Antibody recognition of a NADAR domain-containing protein

The target was a NADAR domain-containing protein: MQFRQQYAFLSNFYTCRIKIGALVFTNAEAAFQAQKNPDYAHHFVNLTGSQAKKLGRKIPIDPHEWNQRRNQVMLNVIRAKFSQNPNLAKRLSQVDAPIAEENTWGDTYWGKCRGKGYNHLGKILEQVKAELAN

The starting antibody Fv, numbered sequentially along its heavy (H:) and light (L:) chains, was: VH: EVQLQESGTELVKPGASVKISCKASGYNFTEFDMHWVKQRPEQGLEWIGYIDPESGKAKYNEKFKVKATLTADQSSSTAYMQLNSLTSEDSAVYFCKRDFDSFRKAEYWGQGTTLTVSS VL: DIELTQSPSSLSASLGGKVTITCKASQDIDGVLGWYQHKPGKGPRLLIHYTKNLLPGIPSRFRGSGSGRDYSFSISNLEGGDIATYYCLQDYTLATFGGGTKLEIK

Co-folded model of the target and the binder:
Amino acid sequence: MQFRQQYAFLSNFYTCRIKIGALVFTNAEAAFQAQKNPDYAHHFVNLTGSQAKKLGRKIPIDPHEWNQRRNQVMLNVIRAKFSQNPNLAKRLSQVDAPIAEENTWGDTYWGKCRGKGYNHLGKILEQVKAELAN
Amino acid sequence: EVQLQESGTELVKPGASVKISCKASGYNFTEFDMHWVKQRPEQGLEWIGYIDPESGKAKYNEKFKVKATLTADQSSSTAYMQLNSLTSEDSAVYFCKRDFDSFRKAEYWGQGTTLTVSS
Amino acid sequence: DIELTQSPSSLSASLGGKVTITCKASQDIDGVLGWYQHKPGKGPRLLIHYTKNLLPGIPSRFRGSGSGRDYSFSISNLEGGDIATYYCLQDYTLATFGGGTKLEIK
């Protein structure tokens, strides 16, 4: 599915309040990118998803260390998003279709492009959906 | 292999305008901001501004807000800088530069365009 | 725009020596400061980003430090290839360069 219209709330760019530790972010993308380097996490608190993605490419990281933990970080952010926003949690529980972020920009790690990709974000969303049902 | 190919050397008269191009290859053009830098031996390096090729929105250093206009053409993967009302103070080397990527720990510069404004 | 005051504007040192260049910002830039090397006939080369992080291929004899408004850059064990002009750059808001420091080696 595309994360638009009725499914827009599944997008990491969707505006919602997410607290991770002492910092409060305005979307999941900013919360996620901020975890790349704690020394610069505070730079992300006022950013849109697009701005956070760009800044996240520039802050200092160890690429190998980041690659090892980025899936767990995304899972934690998505858990926080839906546990802290009950209206979004209810909407997630009502999704009847398999969740996959179909995209046109070529992200095959988090989503799918032209039917191909690992769809890790979709899998994480399904996992959080299942956790909320219990 | 990321490459930034700038337009060639320009010789122009005072009061004219010039448009310098920067053709990008080897990456997704809309993914990174494109920056422009002015270099003069006696005044050093000055940051002109940048453009987001995806949105077409640009931001300018205060000194260059009136002097420069930045545009981008997604279909040709080319960024442009137009300089207006040229004076001898605009004689310089002008670089385009792709934004830094901390994952690759890399940035990329064009070869520079030498602009000479002479009466 | 954030102004960067870079000092000194020029310096001369011996091979194998050490030099230090300072950069003071007009406001707190929270470590978002890099250092460039510029040689005649070549484009600028980024040496250090975010105060102290060396780019690949840059020797550890290049060092950066600082916080807030106050930053410094040093080169140890100077080599002839270090003859260049050095610039600090902040990218906390809209990027601006310092005035530059010409390094000569005698």

All structures and effects described here were predicted by computation, and none was tested experimentally.

The first round combined H:p.Glu31Gln, H:p.Asp33Trp and H:p.Ser102Trp, which seemed to hurt predicted binding severely. In the starting design, H:Glu31 and H:Asp33 formed salt bridges with target Arg57 and Lys54, respectively, while H:Ser102 in CDR-H3 hydrogen-bonded to the target backbone at Arg57 and Ile59. The variant could not be placed reliably, perhaps because it lost two charge pairs and crowded a close backbone approach. The starting design remained the current lead.

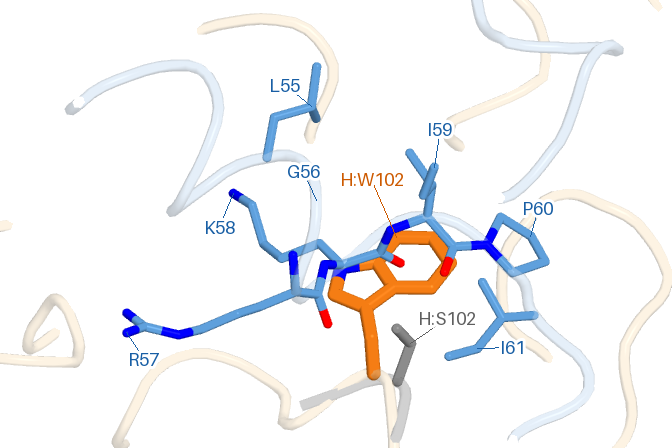
H:p.Ser102Trp is laid onto the earlier pose beside target Leu55 to Ile61, with the old side chain gray, the new one orange and target residues blue. These views use one predicted model apiece and draw its polar contacts as dashes; the text counts only contacts that most of the models share.

In the second round, H:p.Ser102Arg, H:p.Lys105Asp and L:p.Asp91Glu were a large predicted loss for binding. H:Ser102 had rested against target Lys58, which also paired with L:Asp91, while H:Lys105 only grazed target Ile61 and Pro63. No dependable complex emerged, and the set was dropped. A long cation beside target Arg57 and Lys58 was a plausible cause.

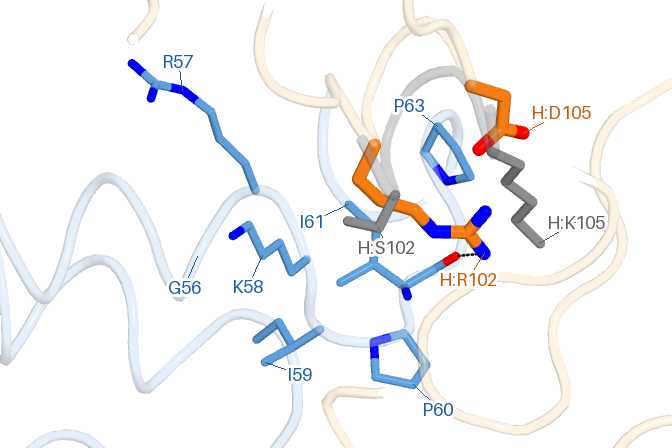
H:p.Ser102Arg and H:p.Lys105Asp are shown with target Gly56 to Ile61 and Pro63.

The third variant, with H:p.Phe103Val, H:p.Lys105Gln and L:p.Asn53Tyr, looked like a better predicted binder than the current lead and replaced it. Valine gave up most of the phenylalanine's packing on target Ile61, Pro63 and Asn67. However, H:Gln105 hydrogen-bonded to the Ile61 backbone and lay against Pro63, and L:Tyr53 in CDR-L2 kept the contact with target Pro60. Amides suit exposed backbone and aromatic rings suit proline, but no single replacement could be credited.

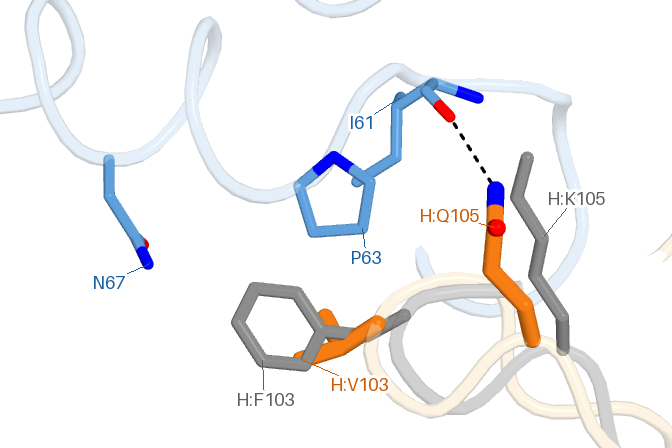
H:p.Phe103Val and H:p.Lys105Gln are shown with target Ile61, Pro63 and Asn67.

The fourth round examined H:p.Phe32Tyr, and the computed result was a large loss of binding relative to the current lead. Either ring at this CDR-H1 position lay against target Arg57. Elsewhere, H:Gln105 lost its bond to the target Ile61 backbone, but the contacts did not explain so heavy a penalty. Phenylalanine was retained.

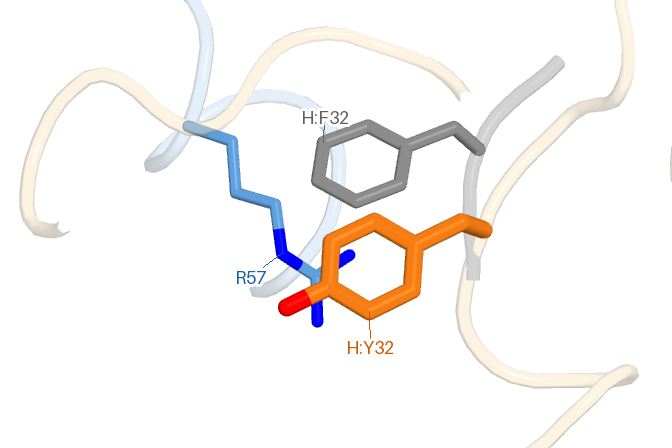
H:p.Phe32Tyr is shown beside target Arg57.

In the fifth round, H:p.Phe100Asp seemed to hurt modelled binding and was discarded. The CDR-H3 phenylalanine had packed against target Lys58, whereas aspartate scarcely reached Arg57 or Lys58. Although H:Glu31 gained packing on Arg57, the result suggested that covering the lysine's hydrocarbon stem was worth more here than another negative charge.

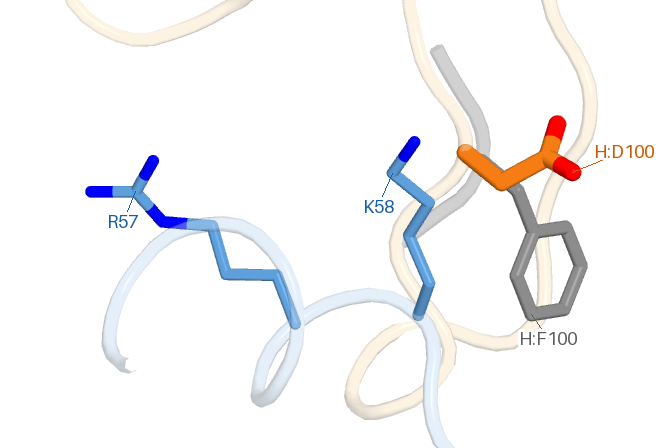
H:p.Phe100Asp is shown with target Arg57 and Lys58.

The sixth round's L:p.Asp30Met, L:p.His49Ile and L:p.Tyr50Phe were a large loss for predicted binding. L:Met30 in CDR-L1 still touched target His43 but lacked the aspartate's hydrogen bonds to His42 and His43. L:Ile49, in the framework, lost the contact with target Pro60, while L:Phe50 kept target Tyr40, Ile59 and Pro60 and added Lys58. H:Gln105 again lost its backbone bond. Nonpolar surface apparently substituted poorly for the polar groups, and the current lead stood.

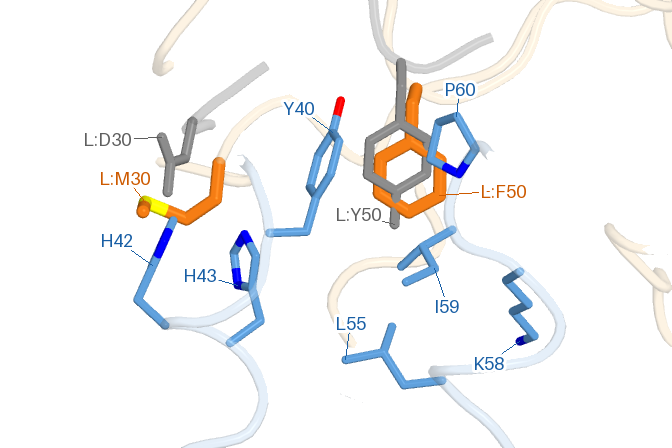
L:p.Tyr50Phe and L:p.Asp30Met are shown with target residues including Tyr40, His42, His43 and Pro60.

The seventh variant, carrying H:p.Glu31Met, H:p.Phe32Tyr, H:p.Asp52Asn and H:p.Ser102Asp, looked like a far worse binder than the current lead in the prediction. It removed the acids that paired with target Arg57 and Lys54, altered the backbone-binding serine and repeated a tyrosine already unfavorable alone. Any of these could have contributed. With no trustworthy binding geometry, it was set aside.

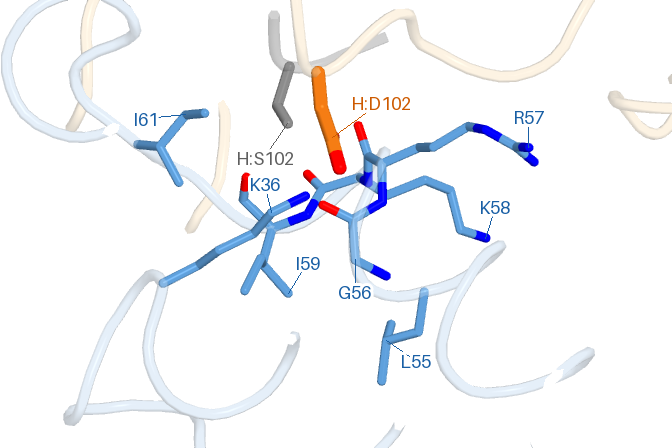
H:p.Ser102Asp is laid onto the earlier pose, with target residues including Arg57, Lys58 and Ile59.

The eighth round examined H:p.Val103Met, and the result was a predicted gain in binding over the current lead. Methionine packed against target Ile61 and Pro63, which valine had only brushed, so its longer, flexible chain probably fitted this nonpolar patch better. H:Glu31 also gained packing on target Arg57. The variant became the current lead even though H:Ser102 lost its packing on target Lys58 and H:Gln105 its bond to Ile61.

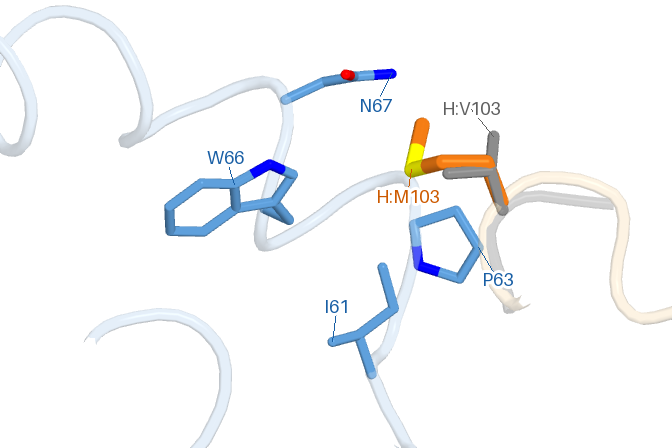
H:p.Val103Met is shown with target Ile61, Pro63, Trp66 and Asn67.

In the ninth round, L:p.Gly31Pro seemed to weaken predicted binding. Proline settled against target Tyr40, which glycine had hardly touched, and both contacts lost in the preceding round returned. The contacts therefore did not account for the outcome, although proline's restricted backbone may have suited CDR-L1 poorly. Glycine stayed.

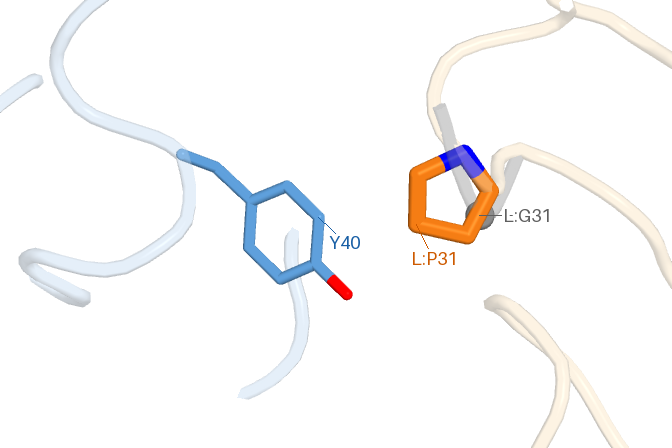
L:p.Gly31Pro is shown beside target Tyr40.

In the tenth round, H:p.Phe100Leu, H:p.Met103Tyr, H:p.Gln105Asp and L:p.Tyr53His were a computed loss for binding. H:Tyr103 extended the packing to target Trp66 and Asn67 and hydrogen-bonded to the latter, and L:His53 stayed on target Pro60. However, H:Leu100 only skimmed target Lys58, H:Asp105 left target Pro63, and L:His49 lost a bond to the Lys58 backbone. These losses may have outweighed the additions, and none of the replacements was kept.

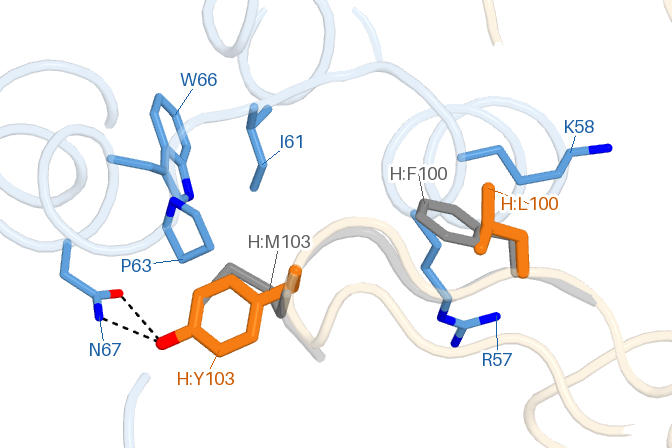
H:p.Met103Tyr and H:p.Phe100Leu are shown with target Arg57, Lys58, Ile61, Pro63, Trp66 and Asn67.

The eleventh variant, with H:p.Phe100Tyr, H:p.Arg104Val, L:p.Ile29Val and L:p.Asp91Glu, looked like a better modelled binder and became the current lead. H:Tyr100 kept a ring against target Lys58. L:Glu91 lost the aspartate's salt bridge to that lysine, while H:Asp99 regained one. H:Gln105 recovered its bond to target Ile61 and L:Tyr53 gained one to target Asn37, although H:Met103 slipped off Ile61. Positions H:104 and L:29 made no lasting target contact before or after. Removing an arginine may have helped against this basic surface, but that effect was not isolated.

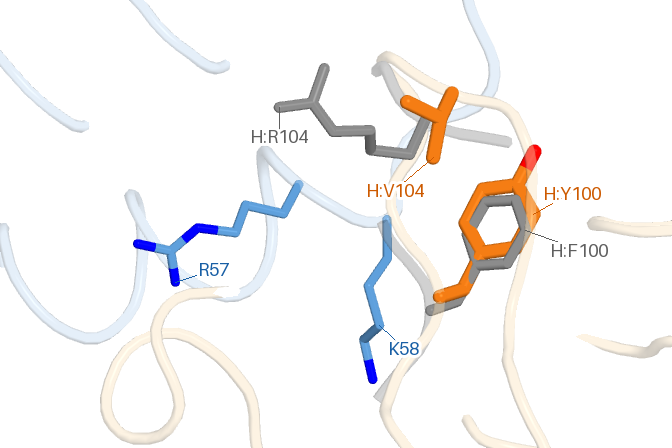
H:p.Phe100Tyr and H:p.Arg104Val are shown with target Arg57 and Lys58.

The twelfth round examined H:p.Asp52Tyr, H:p.Tyr100Lys, H:p.Ser102Gly and H:p.Gln105Glu, and predicted binding fell far below that of the current lead. No reliable pose was found, and the set was rejected. Likely liabilities included losing the CDR-H2 salt bridge to target Lys54, placing a cation beside target Lys58 and deleting the serine hydroxyl.

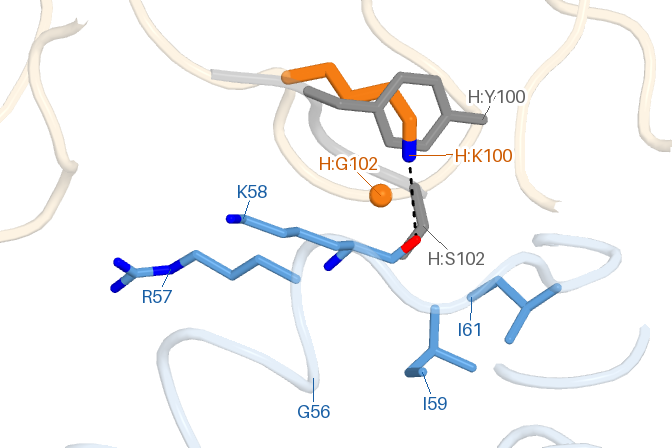
H:p.Ser102Gly and H:p.Tyr100Lys are shown with target Gly56 to Ile59 and Ile61.

In the thirteenth round, H:p.Ser102Asn, L:p.Tyr50Leu and L:p.Lys52Tyr seemed to hurt predicted binding greatly. H:Asn102 kept the serine's backbone bonds and added one to target Gly56, L:Leu50 touched the same residues as the tyrosine, and position L:52 stayed peripheral. Elsewhere, L:Asp30, L:His49 and L:Tyr53 lost contacts with target His42, Pro60 and Asn37, respectively, suggesting a less favorably seated light chain. The current lead was unchanged.

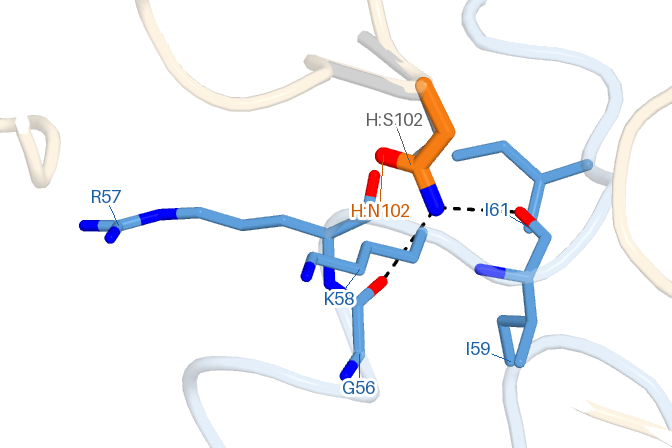
H:p.Ser102Asn is shown with target Gly56 to Ile59 and Ile61.

The fourteenth round's H:p.Ser102Thr, H:p.Gln105Asn, L:p.Asp30His and L:p.Ala95Asp were a large predicted loss for binding and were not adopted. Threonine retained backbone bonds to target Arg57 and Ile59, but the shorter H:Asn105 hardly reached target Ile61 and Pro63. L:His30 lacked the bonds to target His42 and His43, while position L:95 remained without steady contact. L:His49 and L:Tyr53 again lost their respective holds on Pro60 and Asn37, so the damage was probably shared among several sites.

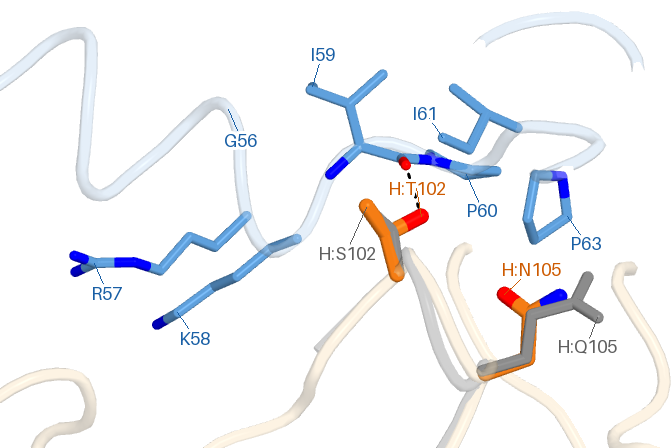
H:p.Ser102Thr and H:p.Gln105Asn are shown with target Gly56 to Ile61 and Pro63.

The best design came from the eleventh round and was predicted to bind far better than the start. It carried H:p.Phe100Tyr, H:p.Phe103Met, H:p.Arg104Val, H:p.Lys105Gln, L:p.Ile29Val, L:p.Asn53Tyr and L:p.Asp91Glu.

Its sequence was: VH: EVQLQESGTELVKPGASVKISCKASGYNFTEFDMHWVKQRPEQGLEWIGYIDPESGKAKYNEKFKVKATLTADQSSSTAYMQLNSLTSEDSAVYFCKRDYDSMVQAEYWGQGTTLTVSS VL: DIELTQSPSSLSASLGGKVTITCKASQDVDGVLGWYQHKPGKGPRLLIHYTKYLLPGIPSRFRGSGSGRDYSFSISNLEGGDIATYYCLQEYTLATFGGGTKLEIK

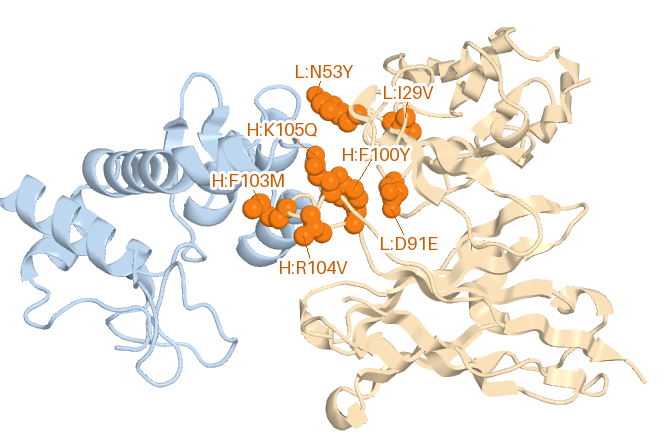
The whole final complex is shown with the target pale blue, the binder pale orange and side chains that differ from the start as orange spheres.

The predictions favored a binder that met the target's basic helix with acids: H:Glu31 for Arg57, H:Asp33 and H:Asp52 for Lys54, and H:Asp99 for Lys58. The rings of H:Phe32 and H:Tyr100 lay against Arg57 and Lys58, and the small H:Ser102 bonded to the target backbone. Around target Ile61 and Pro63, the preferred pair was a flexible methionine at H:103 and a long, neutral glutamine at H:105. In the light chain, L:Asp30 served target His42 and His43, while L:His49, L:Tyr50 and L:Tyr53 gathered their rings around target Pro60.

The predictions disfavored tyrosine at H:32, aspartate at H:100 and proline at L:31, each tried alone. Every variant that replaced H:Ser102 or removed an acid at H:31, H:33, H:52 or L:30 also fared far worse, though always alongside other replacements. Extra contacts alone did not ensure better predicted binding, and the favored designs kept this polar core while adjusting the packing around it.